The nanobody covers a mixed surface on a putative head-tail adaptor from Staphylococcus. Strands supply hydrophobic side chains and an arginine, helical segments add acidic and nonpolar residues, and a polar loop offers backbone groups for hydrogen bonding.

Target sequence: MFLEEFPHTITVERKAVTVDHTAYPPKEVTKISSEMMKAFMDTPTTSQLADFKAIGVELSSMLFVPYGADIRRTDIIIYDDVKYKLNGDLEDQGRQHEIYRVPLIRA

Starting nanobody: QLQLVESGGGLVQAGGSMRLSCAASGSIGYYDMGWHRQAPGKQRELVAAILGGHTVYDDSVKGRFTISRDNTKNTVYLQMNSLKVEDTAVYYCARRDYYHYKYKDYWGQGTQVTVSS

A model of the two together, with the target as the first chain:
Amino acid sequence: MFLEEFPHTITVERKAVTVDHTAYPPKEVTKISSEMMKAFMDTPTTSQLADFKAIGVELSSMLFVPYGADIRRTDIIIYDDVKYKLNGDLEDQGRQHEIYRVPLIRA
Amino acid sequence: QLQLVESGGGLVQAGGSMRLSCAASGSIGYYDMGWHRQAPGKQRELVAAILGGHTVYDDSVKGRFTISRDNTKNTVYLQMNSLKVEDTAVYYCARRDYYHYKYKDYWGQGTQVTVSS
Repeated sequence: MFLEEFPHTITVERKAVTVDHTAYPPKEVTKISSEMMKAFMDTPTTSQLADFKAIGVELSSMLFVPYGADIRRTDIIIYDDVKYKLNGDLEDQGRQHEIYRVPLIRA
Repeated sequence: QLQLVESGGGLVQAGGSMRLSCAASGSIGYYDMGWHRQAPGKQRELVAAILGGHTVYDDSVKGRFTISRDNTKNTVYLQMNSLKVEDTAVYYCARRDYYHYKYKDYWGQGTQVTVSS
């Protein structure tokens, strides 16, 4: 049922910085992880582009994911070999706990 | 099924003020809500909206109109100041829900605003 509602597959790329205490001197280490998840990547209409631009949000795509999806503000979204950044908060329509909506902009 | 009922319209002199109300039969919190208007012979146009908690205004009303809502009363408002004859229209309250690949729009029946010179 949910798979039919989210027909696309995205890759969520996450950067983490840790400190390697086995190195001398201790140093920061960047680790990049990737996770795939089901989603809907919606192409915005001209009207939606204008509306979001009016509130200072440039919009390349609108991302929809299941409620509770582990997506963080600094993650990179990859779809069809295009990278996107989140350009807004994850929104839970009416607090219904069904889906998140979030505007994306090309990275 | 959500019902939206507009009120507060009527006749007003140019330069005047008017406040429209939209009473909803259900919750409006954290939903996209908006006001649209349609003048005779014209396409219906967006006037103001609350999208993702932010407000949006058509350029023609920016600085004169204010959208707001009271979630405890399930009511959306449109405060209209410095009214002009070209603001004459039927004003509609709307809520747009998103369901993955589609939207569902709820519309009120509208309230007439007439601005006389």

In the starting complex, CDR1 lies along target Gln93 to Gln96, CDR2 meets the target helix bearing Asp51 and Ile55, and CDR3 reaches target Phe40, Phe64 and the acidic stretch near the N-terminus. Numbering runs sequentially along each chain, without an antibody scheme. All structures and outcomes here are computed rather than measured, and real binding may differ.

## Step 1: Val56

The first substitution is leucine in place of Val56, a CDR2 residue resting on target Asp51 and Ile55. Computationally, this binder compares favorably with the start, and it becomes the parent sequence, on which further substitutions are made. Leu56 touches the same two residues, so the contacts alone do not explain the gain, though a longer side chain may fit the helix more snugly.

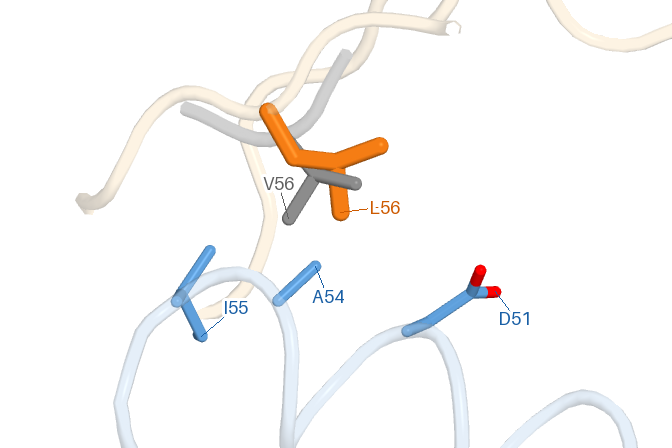
Leucine in place of Val56 beside target Asp51, Ala54 and Ile55, with the old side chain gray, the new one orange and target residues blue. Here and below, any dashes link polar atoms that lie close in one sampled model; the discussion ignores those that don't recur across predictions.

## Step 2: Tyr103

In the parent sequence, Tyr103 of CDR3 leans on target Gln48 and hydrogen-bonds to it. Leucine in its place is predicted to be highly detrimental to binding. The variant cannot be placed reliably on the target. Leucine lacks both the ring and the hydroxyl, and either loss could matter.

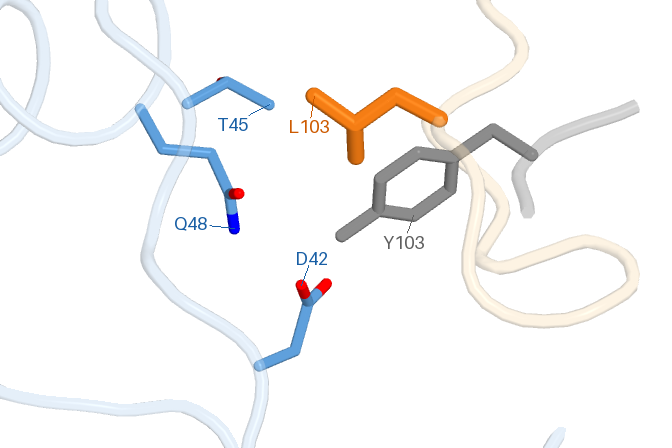
Leucine in place of Tyr103, with target Asp42, Thr45 and Gln48.

## Step 3: Tyr31 and His54

This step pairs histidine in place of Tyr31 with leucine in place of His54. The CDR1 tyrosine lies against target Gln93 and Gly94 and hydrogen-bonds to Gln96, while the CDR2 histidine touches target Ile55. With the parent sequence as the baseline, the pair sharply lowers predicted affinity. No dependable complex emerges, and the damage cannot be assigned to either substitution.

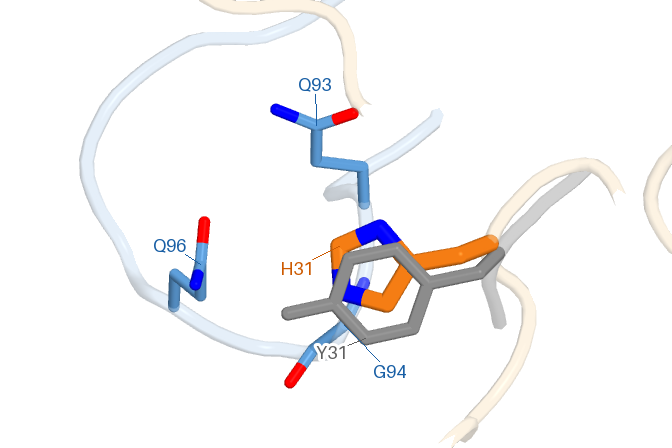
Histidine in place of Tyr31, overlaid on the parent pose near target Gln93, Gly94 and Gln96.

## Step 4: Tyr103

Serine in place of Tyr103 puts a small polar residue where the ring meets target Gln48. The modelled effect on binding is strongly negative, and the binder's position becomes uncertain. A hydroxyl so close to the backbone apparently cannot stand in for tyrosine's reach and bulk.

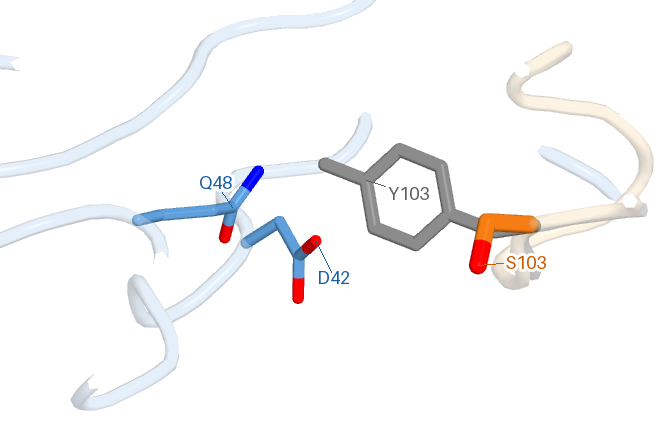
Serine in place of Tyr103, with target Asp42 and Gln48.

## Step 5: Tyr30

Next comes aspartate in place of Tyr30 in CDR1. The tyrosine lies over target Gly94 and Arg95, with a backbone-to-backbone hydrogen bond to the glycine and another hydrogen bond to the arginine. Computationally, the variant binds far less favorably than the parent sequence, with no trustworthy pose. Although a carboxylate could pair with arginine, the broad ring probably does more to hold the two loops together.

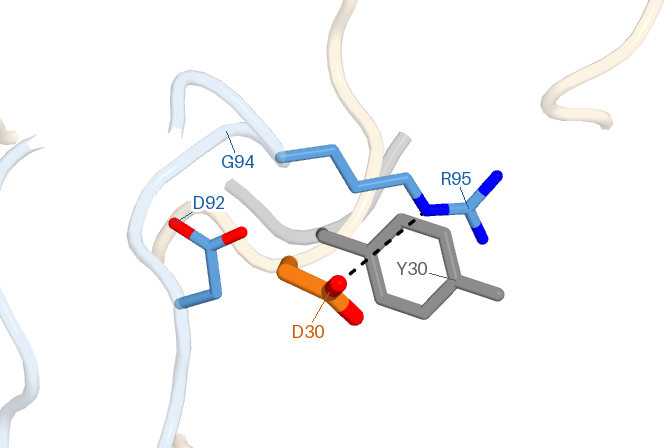
Aspartate in place of Tyr30, with target Asp92, Gly94 and Arg95.

## Step 6: Tyr101

Glycine in place of Tyr101 removes a CDR3 side chain that rests on target Glu4, Glu5 and Phe40. Relative to the parent sequence, it is expected to be very detrimental to binding. The prediction settles on no clear arrangement, plausibly because Phe40 loses its nonpolar cover and the binder's loop becomes floppier.

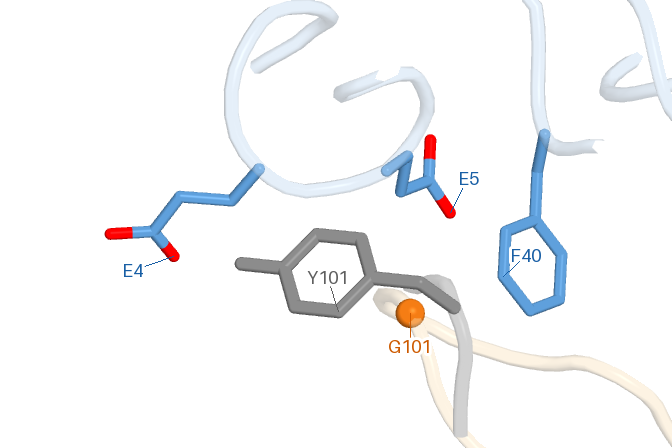
Glycine in place of Tyr101, with target Glu4, Glu5 and Phe40.

## Step 7: Tyr101

Glutamate in place of Tyr101 offers a long, charged side chain to the same target residues. Against the parent sequence, it greatly lowers computed affinity. There is no reliable interface to inspect, but a carboxylate would likely repel target Glu4 and Glu5 and make a poor partner for Phe40.

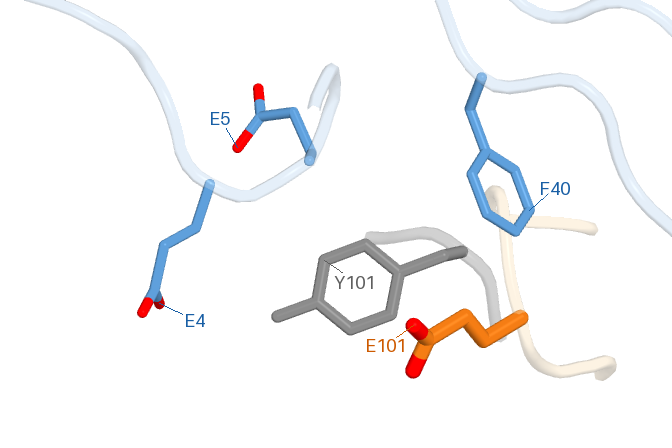
Glutamate in place of Tyr101, with target Glu4, Glu5 and Phe40.

## Step 8: Tyr103

Alanine in place of Tyr103 trims the partner of target Gln48 to a methyl group. The predicted effect on binding is strongly negative, again without a well-defined complex. Since leucine, serine and alanine fare alike, tyrosine's shape seems important, whether for touching the target or for supporting CDR3.

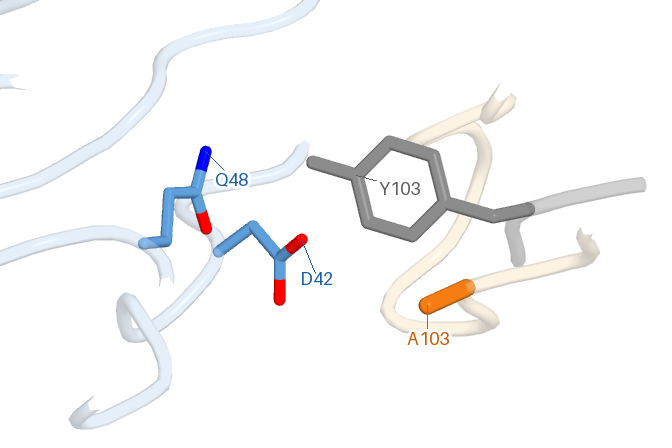
Alanine in place of Tyr103, with target Asp42 and Gln48.

## Step 9: Asp32

Glutamate in place of Asp32 keeps the charge and adds a methylene. This CDR1 aspartate forms a salt bridge with target Arg101 while sitting near the like charge of target Glu91. Computationally, the variant binds much less favorably than the parent sequence. Its placement is unresolved, but the extra length may misalign the salt bridge or bring the two acids closer.

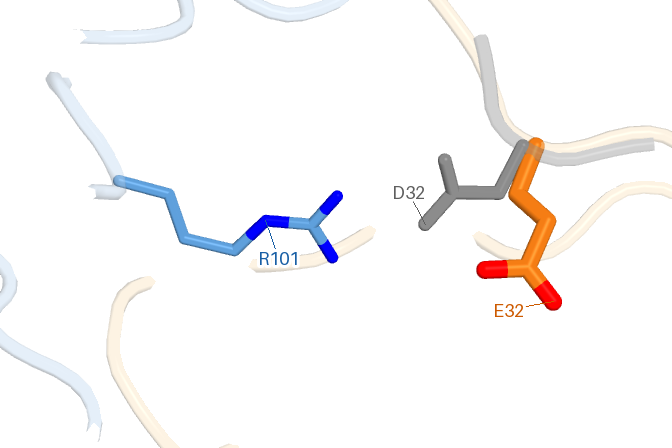
Glutamate in place of Asp32, overlaid on the parent pose beside target Arg101.

## Step 10: Gly52 and Tyr101

Here leucine in place of Gly52 accompanies isoleucine in place of Tyr101. The CDR2 glycine only grazes target Glu91 and Arg101, and the tyrosine covers target Glu4, Glu5 and Phe40. The pair is predicted to benefit binding, and both substitutions enter the parent sequence.

Binder Leu52 now nestles against target Phe52 and Arg101, while binder Ile101 sits on target Pro7 and Phe40. The leucine probably fills vacant space, and the isoleucine keeps nonpolar bulk over the phenylalanine, though neither can be credited alone. Binder Tyr103 loses its hydrogen bond to target Gln48, so that bond appears dispensable in this setting.

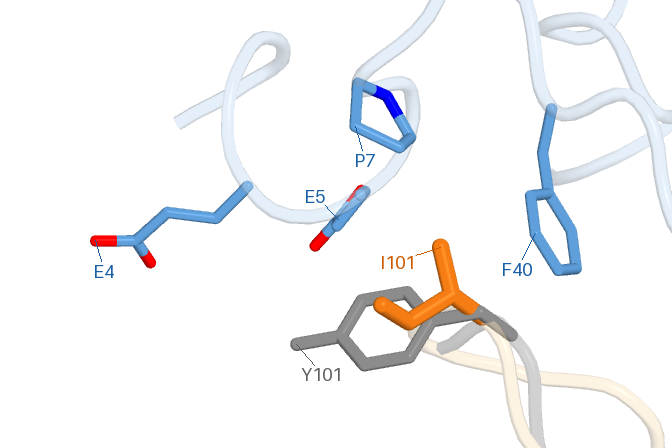
Isoleucine in place of Tyr101, with target Glu4, Glu5, Pro7 and Phe40.

## Step 11: Leu51

Lysine in place of Leu51 brings a positive charge to a CDR2 position touching target Asp51, Phe52 and Ile55. With the updated parent sequence as the baseline, modelled affinity falls steeply, and no convincing pose remains. Any attraction to the aspartate is presumably outweighed by the cost of pressing a charge against two hydrophobic residues.

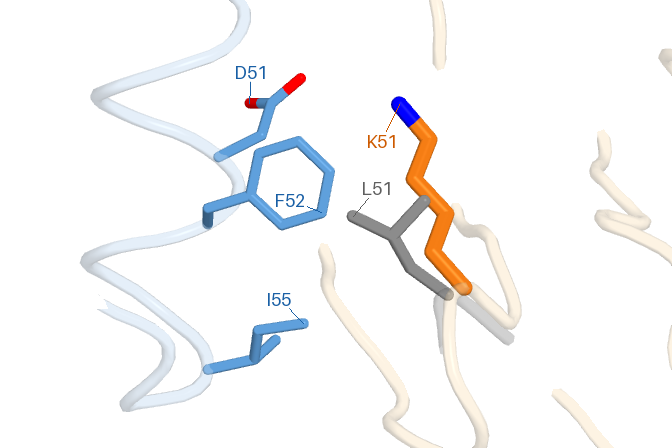
Lysine in place of Leu51, with target Asp51, Phe52 and Ile55.

## Step 12: Asp32

Tyrosine in place of Asp32 puts a neutral ring where the acid pairs with target Arg101, close to target Glu91. The computed effect on binding is strongly negative, leaving the binding mode undetermined. Taken with the glutamate result, this suggests that the site needs both a negative charge and a short side chain.

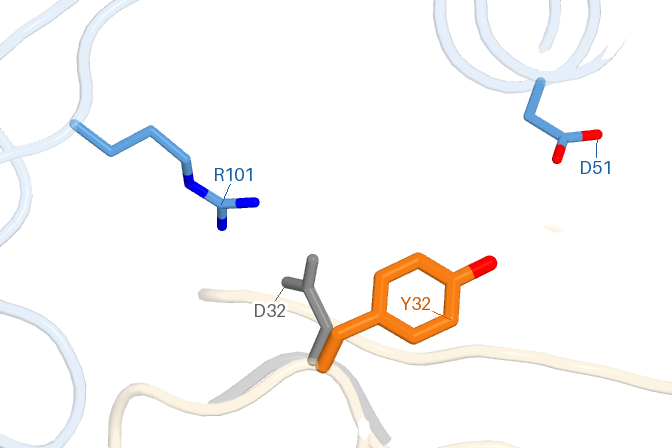
Tyrosine in place of Asp32, overlaid on the parent pose near target Asp51 and Arg101.

## Step 13: Tyr30 and His54

Aspartate in place of Tyr30 returns, now with tryptophan in place of His54. The tyrosine holds target Gly94 and Arg95, and the histidine touches target Ile55. Computationally, this binder compares very unfavorably with the parent sequence and has no secure placement. The aspartate was damaging alone and may suffice to explain this, so we learn little about the tryptophan.

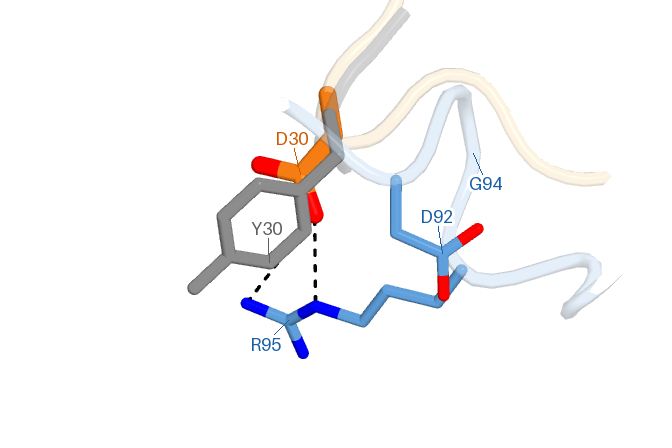
Aspartate in place of Tyr30, with target Asp92, Gly94 and Arg95.

## Step 14: Tyr31 and His54

Asparagine in place of Tyr31 and valine in place of His54 shrink two side chains, the first lying on target Gln93 and Gly94, the second on target Ile55. Together they are expected to be highly detrimental to binding relative to the parent sequence. The complex is too uncertain to read contacts from, and lost packing at either site could be responsible.

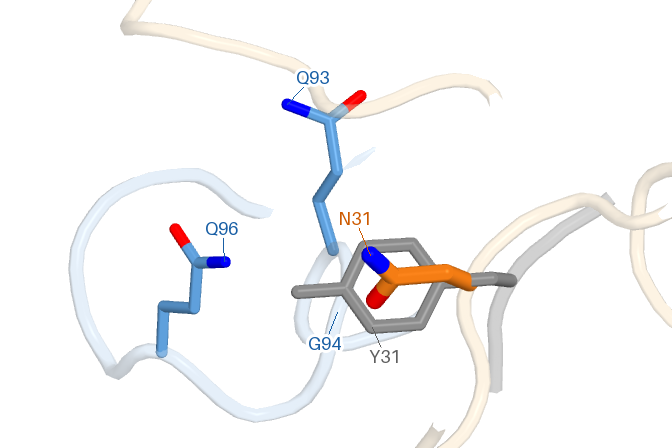
Asparagine in place of Tyr31, with target Gln93, Gly94 and Gln96.

## Step 15: His100

Asparagine in place of His100 changes a CDR3 residue that leans on target Glu5. Predicted affinity stays at about the baseline, and the parent sequence keeps its histidine. Asn100 also touches Glu5, suggesting that the imidazole offers nothing special. Binder Leu52 picks up a contact with target Val57, without evident benefit.

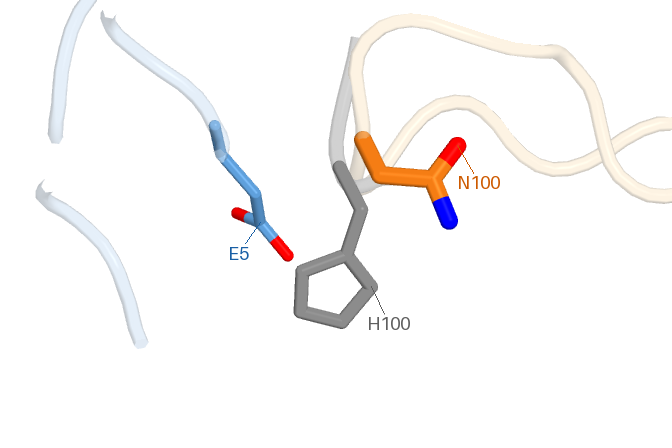
Asparagine in place of His100, with target Glu5.

## Step 16: His100

Glycine in place of His100 removes the side chain facing target Glu5 altogether. The modelled effect on binding is strongly positive, and Gly100 joins the parent sequence.

The glycine itself only brushes target Glu5, Phe6, Phe40, Phe64 and Ile99, but its neighbor Ile101 gains a backbone-to-backbone hydrogen bond with target Glu5. Glycine's small size and torsional freedom probably let the main chain approach in a way that histidine and asparagine do not. Binder Tyr98 gives up its contact with target Arg101. Binder Leu52 reaches target Val57, but it also does so in the asparagine variant, making that a less likely explanation.

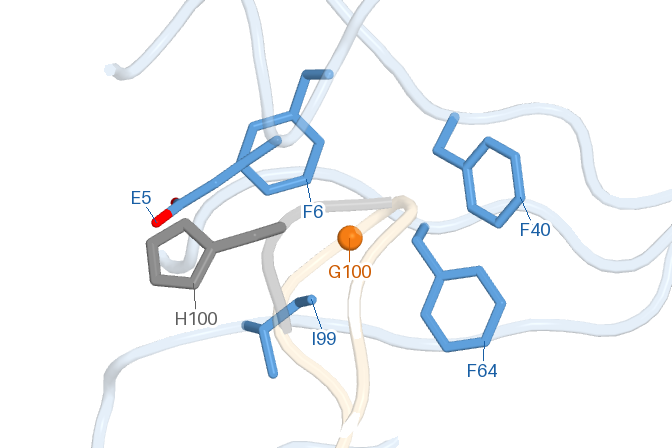
Glycine in place of His100, with the old binder overlaid on the new pose near target Glu5, Phe6, Phe40, Phe64 and Ile99.

## Step 17: Tyr31 and Tyr98

Histidine in place of Tyr31 is combined with asparagine in place of Tyr98. Tyr31 lies on target Gln93 and Gly94, while Tyr98 of CDR3 meets target Phe64 and makes a backbone hydrogen bond to Gln93. Computationally, the variant binds less favorably than the parent sequence, which stays as it is.

His31 keeps the Gly94 contact but loses Gln93, and Asn98 retains both of its predecessor's interactions. Smaller side chains may bury less surface, though their shares in the loss cannot be separated.

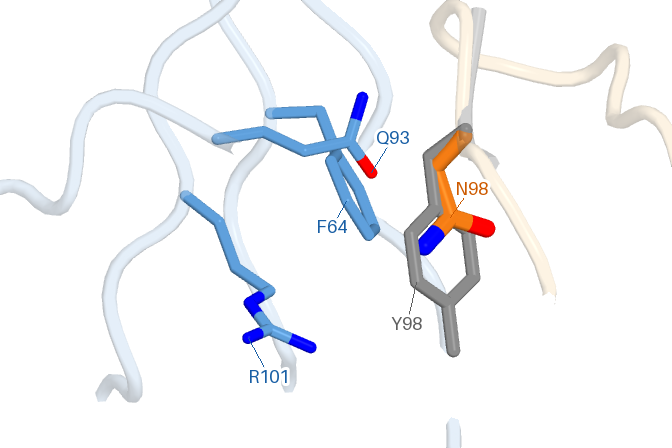
Asparagine in place of Tyr98, with target Phe64, Gln93 and Arg101.

## The resulting design

The top-ranked variant is that of step 16, predicted to bind far better than the start. It carries leucine in place of both Gly52 and Val56, glycine in place of His100 and isoleucine in place of Tyr101.

Final nanobody: QLQLVESGGGLVQAGGSMRLSCAASGSIGYYDMGWHRQAPGKQRELVAAILLGHTLYDDSVKGRFTISRDNTKNTVYLQMNSLKVEDTAVYYCARRDYYGIKYKDYWGQGTQVTVSS

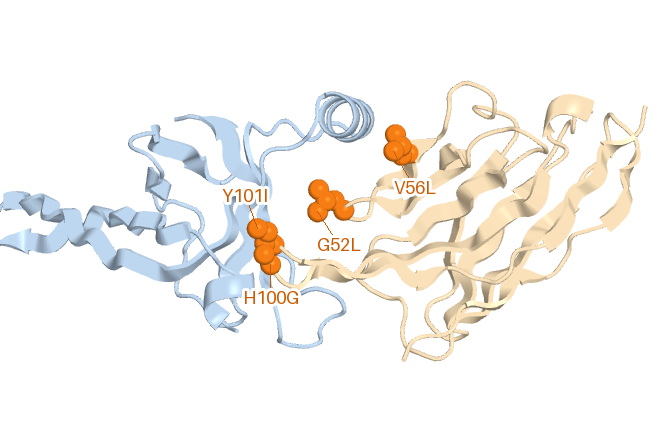
The whole final complex, with the target pale blue, the binder pale orange and the side chains that differ from the start as orange spheres.

## What this target wants

In CDR1, the predictions favor tyrosine at position 30 against target Gly94 and Arg95, and aspartate at 32 paired with target Arg101. In CDR2, they favor leucines at 51, 52 and 56 over the hydrophobic patch around target Phe52 and Ile55. In CDR3, they favor glycine at 100, which seems to allow backbone pairing with target Glu5, and nonpolar bulk at 101 over target Pro7 and Phe40. Binder Tyr31, His54 and Tyr98 look worth keeping, although the evidence for them, as for Leu52 and Ile101, comes from paired substitutions.

The predictions argue against lysine at binder position 51, acids at 30 or 101, glycine at 101, and a longer or aromatic residue at 32. They also disfavor smaller residues in place of Tyr103, though these were tried only in an earlier parent sequence and that tyrosine is not among the final contacts.